# Mutating a minibinder against an anti-sigma factor antagonist

The target is an anti-sigma factor antagonist from an unclassified Planctomycetota bacterium.

Target sequence: MEIHEHPCNVEGVTLLTLDGGLDHTNTDGFAEKMENLLQQGTPRVVLDLGRLTYASSWGLAALVRLHHHYRARGGQIAFANLHSAVATLLRVTHLDRLFDLYPTVAEALAHVTPRPADEKAE

Starting binder sequence: SREEIKEILERLLKYAEKLLEENPDYDGVGGALIAFVDLMGYYDFKDEKLERRARRIAKKVIEKIKEQQ

Predicted starting complex, target first:
Amino acid sequence: MEIHEHPCNVEGVTLLTLDGGLDHTNTDGFAEKMENLLQQGTPRVVLDLGRLTYASSWGLAALVRLHHHYRARGGQIAFANLHSAVATLLRVTHLDRLFDLYPTVAEALAHVTPRPADEKAE
Amino acid sequence: SREEIKEILERLLKYAEKLLEENPDYDGVGGALIAFVDLMGYYDFKDEKLERRARRIAKKVIEKIKEQQ
């Protein structure tokens, strides 16, 4: 599985694409990369799953662990472009109710971005 | 909520049991059990019935893997 980082116009957010499959052979490496990002002070990540062709239950466990790990440190992982067997797996387990899921990268980016001055509405 | 977490836990075990029946392997059944344990720990969720069910699944997958040797 390949992990590609992409520039995005949202300050403080890292956009990653997962390309291939997520299973027991690569979940440790994936978790290490995500931990390194968290330690660099980038607590908001969008994972584009549009090129993720499959995830085993080991891969699923890694996503659950990362979701909670980021939240515990004040961060967030948003998941975008969920489709295929991965979407089915999340739906049948109800993990789709736990994760921050969005149909598109654009929507995921909008949700992890602090809104400029929106709250003060003066 | 506790009820949403319980449902996720139950569905993970149901999925693990399905895999145990259809295509028992460590990556599928083992992964579902790891997700179950992590959620139980993360939410400090305690349910003796669910824990017994998970242990039965773990025992069965280990037995099936040994039979393939």

All structures and outcomes here are computed predictions, and none has been confirmed by experiment.

## Trial 1: R11G

Arg11, in the binder's first helix, lies against the target's Thr93 and His94 and hydrogen-bonds to His94 and the Val92 backbone. Replacing it with glycine is predicted to boost binding, and this variant becomes the incumbent, the best design so far.

Gly11 only grazes those residues, but binder Glu7 gains a salt bridge to target Arg97, and binder Asp27 a backbone hydrogen bond to target Trp58. Removing the long side chain may let the helices settle more favorably.

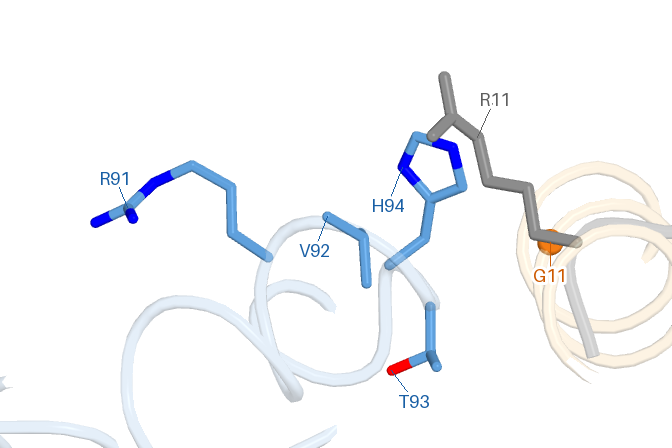
R11G beside target Val92, Thr93 and His94, with the old side chain gray, the new one orange and target residues blue. Throughout, dashed lines are the polar contacts of just the one model drawn; the text counts only contacts that most of the models share.

## Trial 2: E21N+D27N+Y42I

Binder Glu21 has no lasting target contact. In the second helix, Asp27 makes its backbone bond to target Trp58, and Tyr42 rests against target His68. The modelled interface deteriorates, so the incumbent stays.

Neither asparagine holds a contact, while Ile42 still meets His68. The lost Trp58 bond may matter, but the three mutations cannot be judged separately here.

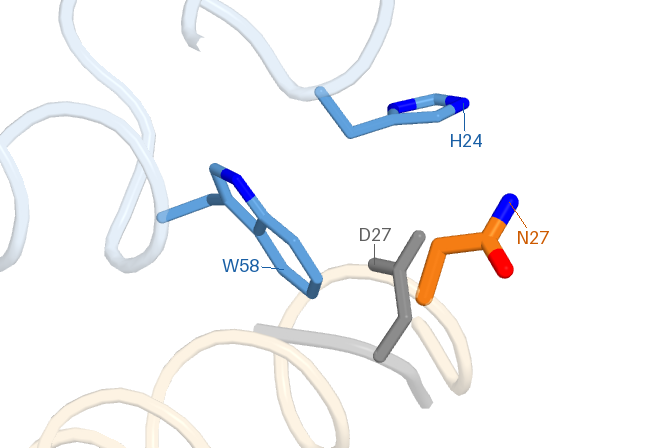
D27N with target His24 and Trp58.

## Trial 3: Y43G

Binder Tyr43 leans on target His68 and hydrogen-bonds to it. Glycine here is predicted to diminish binding and is not kept.

Both interactions vanish, as do the binder's Leu39 contact with target Val64 and Asp27 bond to target Trp58. The ring may help seat the second helix, which flexible glycine could also loosen.

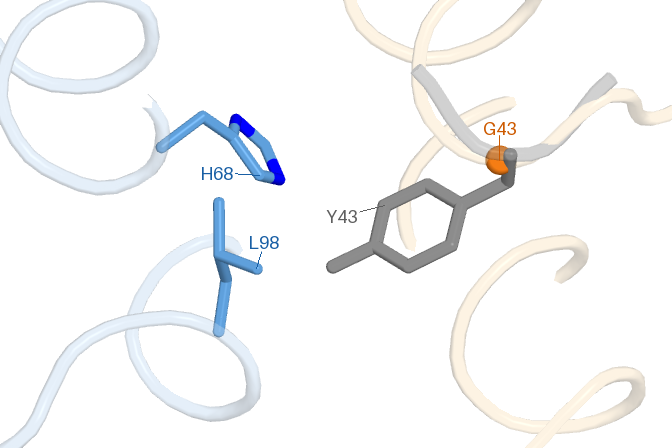
Y43G with target His68 and Leu98.

## Trial 4: A32Q

Ala32, in the binder's second helix, just brushes target Ser57. With glutamine, the modelled interface deteriorates sharply, and the incumbent stands.

The variant cannot be placed reliably on the target, so its contacts are unknown. A long polar side chain may be hard to accommodate here.

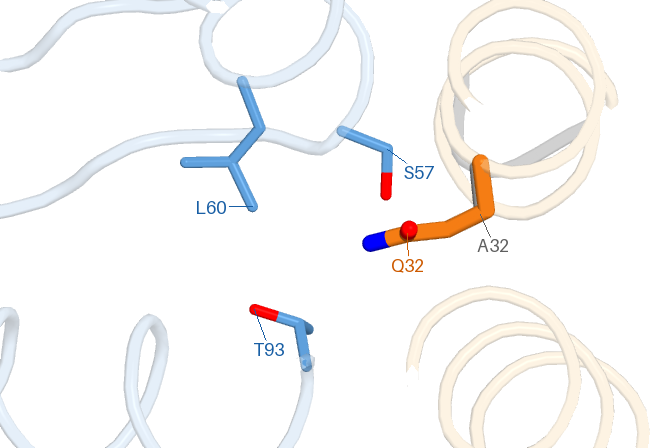
A32Q with target Ser57, Leu60 and Thr93.

## Trial 5: L12I+I34T+D44E

Binder Leu12 sits against target Thr93, Ile34 lies on target Trp58 and Ala61, and the loop residue Asp44 has no stable partner on the target. Together the mutations are predicted to boost binding greatly, and all three enter the incumbent.

Ile12 only skims Thr93 and Leu95, Thr34 keeps both of its predecessor's partners, and Glu44 remains unengaged. These contacts do not explain the gain, and no single mutation can be credited.

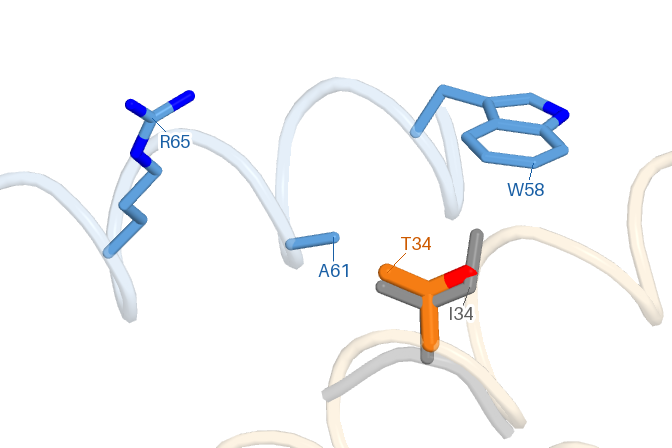
I34T with target Trp58, Ala61 and Arg65.

## Trial 6: G30L+L39V

In the binder's second helix, Gly30 grazes target Trp58 and Leu39 nestles against target Val64. The pair is predicted to diminish binding and is dropped.

Leu30 now lies against Trp58, but the shorter Val39 scarcely reaches Val64. Binder Tyr43 loses its hydrogen bond to target His68, and binder Ile8 shifts from target Leu95 to Arg97 and Leu98. The added contacts may not repay the looser fit around Val64 and His68.

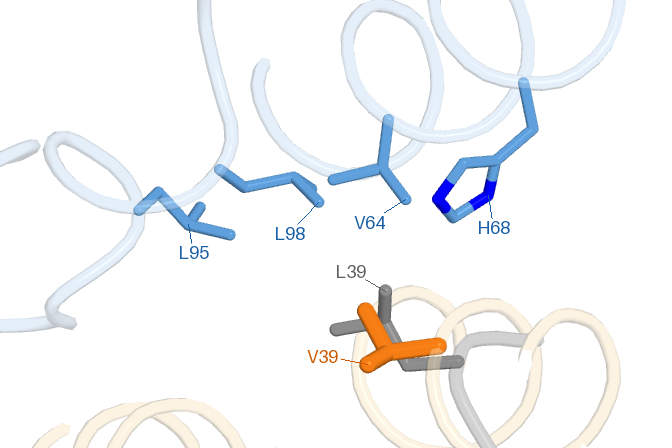
L39V with target Val64, His68, Leu95 and Leu98.

## Trial 7: I62R

Ile62, in the binder's third helix, makes no sustained contact with the target. With arginine the modelled interface improves, giving a new incumbent.

Arg62 is also out of contact, but binder Tyr42 now reaches target Val64. The effect is presumably indirect, perhaps through the arrangement of the binder's own helices.

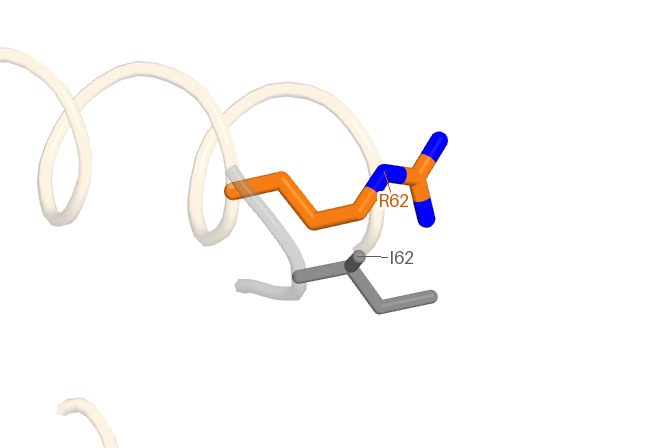
I62R, with no target residue close enough to be drawn.

## Trial 8: E7R+Y15F+D38R

Binder Glu7 and Asp38 form salt bridges with target Arg97 and Arg65, respectively, while Tyr15 lies against target Ser57, Leu89 and Thr93. Predicted binding diminishes steeply, and the incumbent is retained.

No dependable binding arrangement emerges. Both charge reversals would set arginine against arginine, making repulsion a likely cause, though the loss of the tyrosine hydroxyl may contribute.

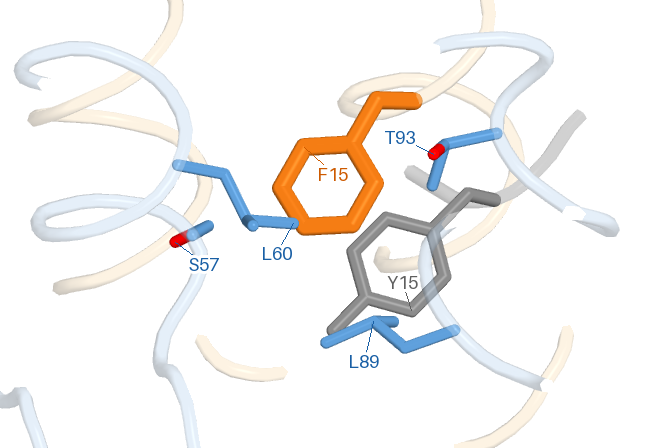
Y15F with target Ser57, Leu60, Leu89 and Thr93.

## Trial 9: A32T

Binder Ala32, lightly touching target Ser57, now becomes threonine. The modelled interface deteriorates greatly, and alanine stays.

Thr32 does hydrogen-bond to Ser57, but the binder's first helix changes its contacts: Ile8 leaves target Leu95 for Arg97, and Tyr15 picks up target Val92. As with glutamine, extra bulk may disturb a close fit, at a cost that a hydrogen bond does not cover.

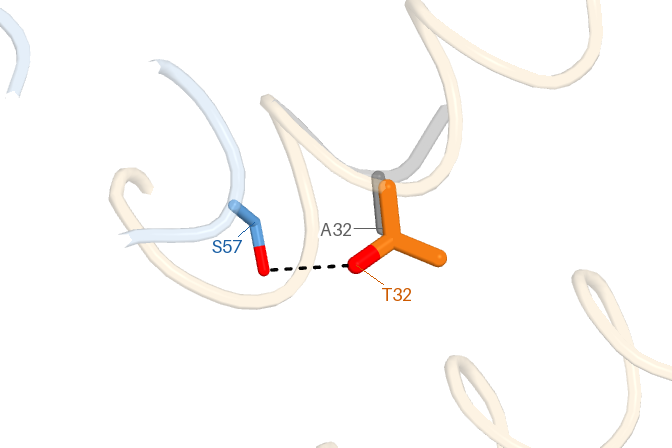
A32T with target Ser57.

## Trial 10: E4I+Y43S

Glu4, in the binder's first helix, lies along target Arg97 and forms a salt bridge with it. Binder Tyr43 touches target His68 and Leu98 and hydrogen-bonds to the histidine. Predicted binding is essentially unchanged, so the incumbent remains.

Ile4 keeps a nonpolar contact with Arg97, Ser43 engages nothing, and binder Leu39 loses target Val64. The mutations may offset each other, or serine may be better tolerated than glycine. Either way, Tyr43 is not indispensable.

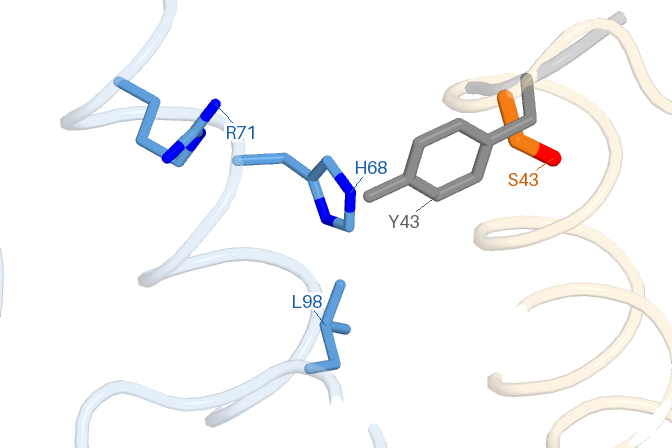
Y43S with target His68, Arg71 and Leu98.

## Trial 11: I8W+G31T+Y43S

Binder Ile8 fits against target His94 and Leu95, Gly31 skims target Ser57, Trp58 and Ala61, and Tyr43 meets target His68 and Leu98. The combination is predicted to diminish binding severely and is discarded.

The complex has no trustworthy geometry. Since Y43S was tolerated alongside E4I, crowding by the much larger Trp8 or by the new side chain at position 31 is the likelier cause.

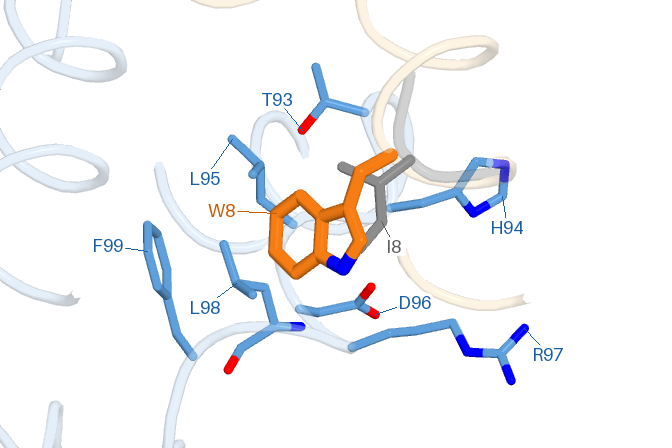
I8W laid onto the earlier design's pose, with target residues Thr93 through Phe99.

## Trial 12: I8Q+I12A+G30A

Binder Ile8 rests on target His94 and Leu95, Ile12 brushes target Thr93 and Leu95, and Gly30 grazes target Trp58. The modelled interface deteriorates drastically, leaving the incumbent in place.

The binder's position is again uncertain. A polar residue at 8 and a small one at 12 would thin the first helix's hydrophobic face, although Ala30 may share responsibility.

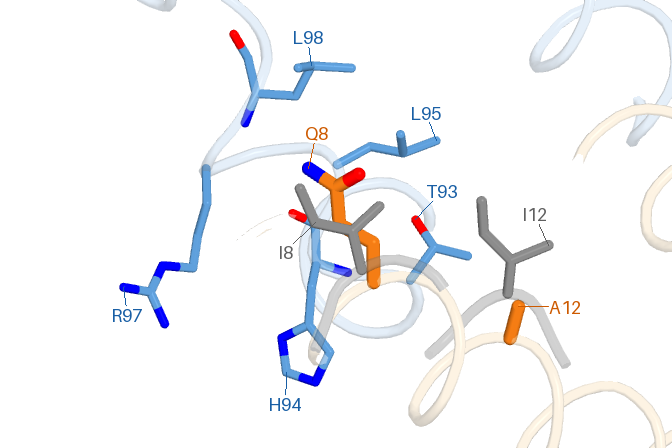
I8Q and I12A laid onto the earlier design's pose, with target Thr93, His94, Leu95, Arg97 and Leu98.

## Trial 13: E4D

Binder Glu4 both lies along target Arg97 and pairs with its charge. Shortening it to aspartate leaves predicted binding about level, and the mutation is not adopted.

Asp4 keeps the salt bridge but loses the close packing, while binder Asp38 draws against target Arg65. Position 4 appears tolerant of different ways of meeting Arg97.

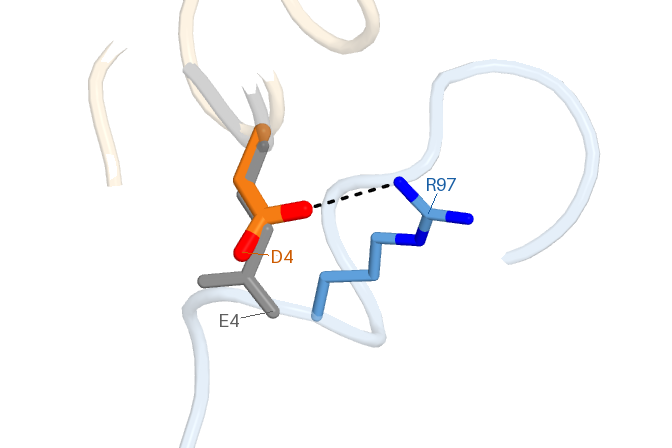
E4D with target Arg97.

## Trial 14: Y42I

Binder Tyr42 spans target Val64 and His68. Isoleucine, now tested alone, is predicted to diminish binding substantially, so tyrosine stays.

Ile42 retains only His68. Farther away, binder Asp27 trades its backbone bond to target Trp58 for a hydrogen bond to His24 and approaches the like-charged target Asp23. Trial 2 also contained Y42I and lost the Trp58 bond, suggesting that the ring helps position the whole helix.

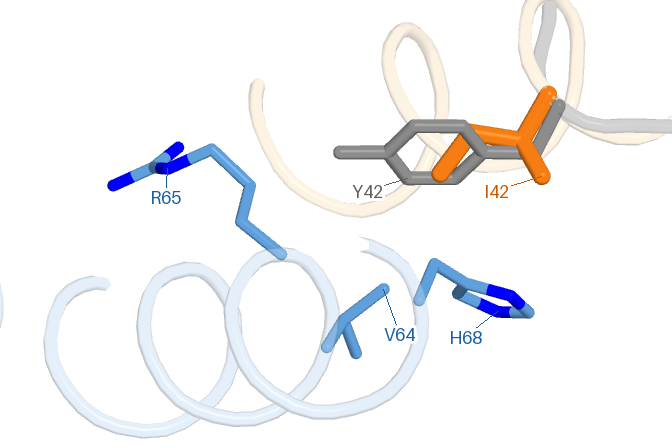
Y42I with target Val64, Arg65 and His68.

## Trial 15: A32L

Leucine replaces binder Ala32 at its glancing contact with target Ser57. The modelled interface deteriorates, and the incumbent holds.

Leu32 presses against Ser57, while binder Tyr42 gives up target Val64 and hydrogen-bonds to target His69. All three replacements for alanine are larger and fare worse, suggesting limited room. Leucine does the least harm, so polarity or helix preference may also count.

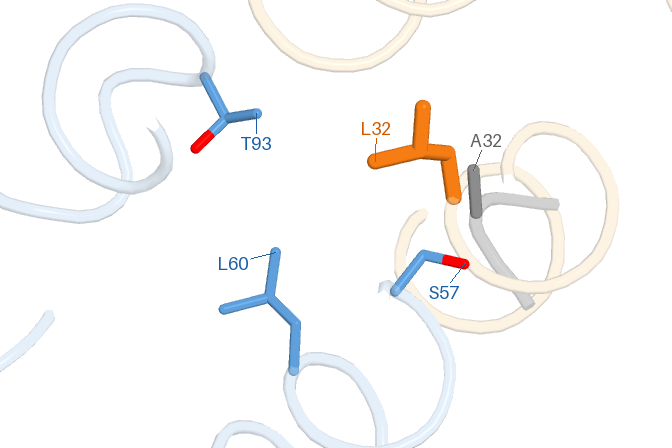
A32L with target Ser57, Leu60 and Thr93.

## Trial 16: E4V+D27N

Binder Glu4 has its salt bridge and close contact with target Arg97, and Asp27 hydrogen-bonds to target Trp58. This pair is predicted to boost binding, and both mutations join the incumbent.

Val4 stays against Arg97 without a salt bridge. Asn27 keeps the Trp58 bonds and adds one to target His24, while binder Ile12 closes on target Thr93. A neutral amide may suit a site near the acidic target Asp23. However, Asn27 made no lasting contact in trial 2, so its value seems to depend on context, and Val4 may share the credit.

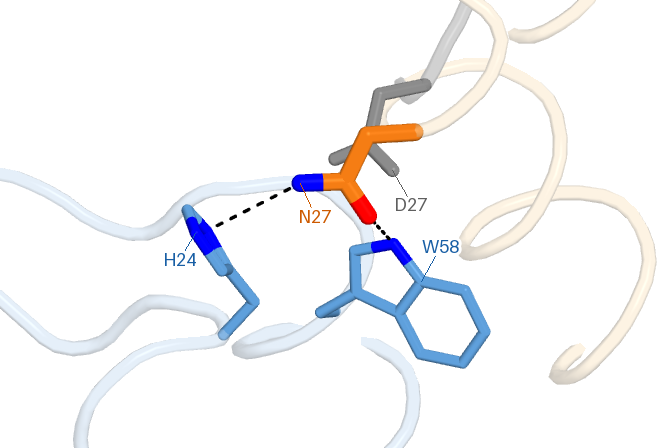
D27N with target His24 and Trp58.

## Trial 17: L9G

Leu9, in the binder's first helix, has no persistent target contact. With glycine the modelled interface is much the same, and the incumbent is kept.

Gly9 is likewise unengaged, and binder Tyr42 adds a contact with target Arg65. Glycine often destabilizes helices, so a neutral interface result need not mean an equally stable fold.

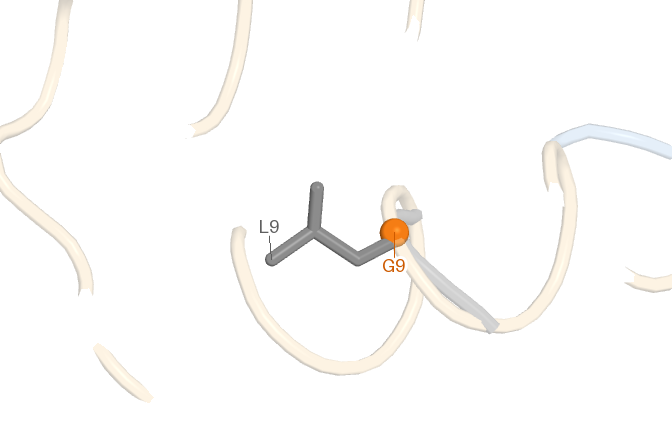
L9G, with no target residue near enough to be drawn.

## The resulting design

The best design comes from trial 16 and carries E4V+R11G+L12I+D27N+I34T+D44E+I62R. Its interface is modelled with confidence, and its predicted binding is far better than that of the starting design.

Final binder sequence: SREVIKEILEGILKYAEKLLEENPDYNGVGGALTAFVDLMGYYEFKDEKLERRARRIAKKVREKIKEQQ

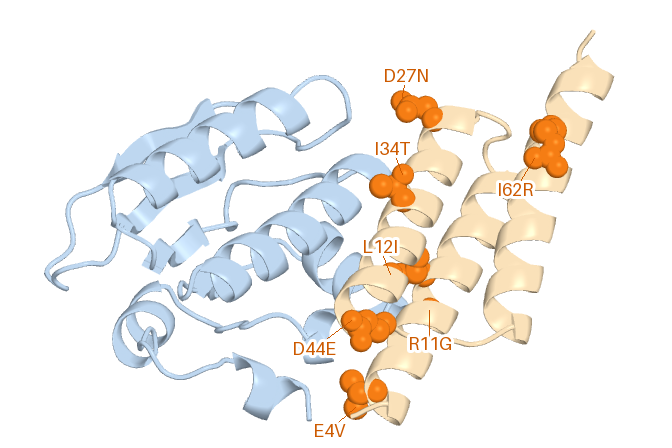
The whole final complex, with the target pale blue, the binder pale orange and side chains that differ from the start as orange spheres.

## What this target wants from a binder

The predictions favor an interface carried by two helices. On the first, they favor medium-sized hydrophobic residues: Ile8 against target His94 and Leu95, and Ile12 against target Thr93. Binder Tyr15 covers target Ser57, Leu60, Leu89 and Thr93. At position 11, glycine is preferred to arginine despite making fewer contacts. Position 4 is permissive, with acidic or aliphatic residues able to meet target Arg97.

On the second helix, the favored design has Asn27 hydrogen-bonding to target His24 and Trp58, the Gly28 backbone bonding to target Ser57, and compact Thr34 and Ala35 over target Ala61. Binder Leu39 reaches target Val64, and Tyr42 spans Val64 and His68. The tyrosine at 42 appears to matter more than the one at 43. Acidic residues at binder positions 7 and 38 complement target Arg97 and Arg65.

The clearest changes to avoid, according to the predictions, are enlarging Ala32 and exchanging Tyr42 for isoleucine. Reversing the charges at 7 and 38, enlarging Gly30 or Gly31, shortening Ile12 or Leu39, and making position 8 bulky or polar also look unfavorable, although these were tested only in combinations.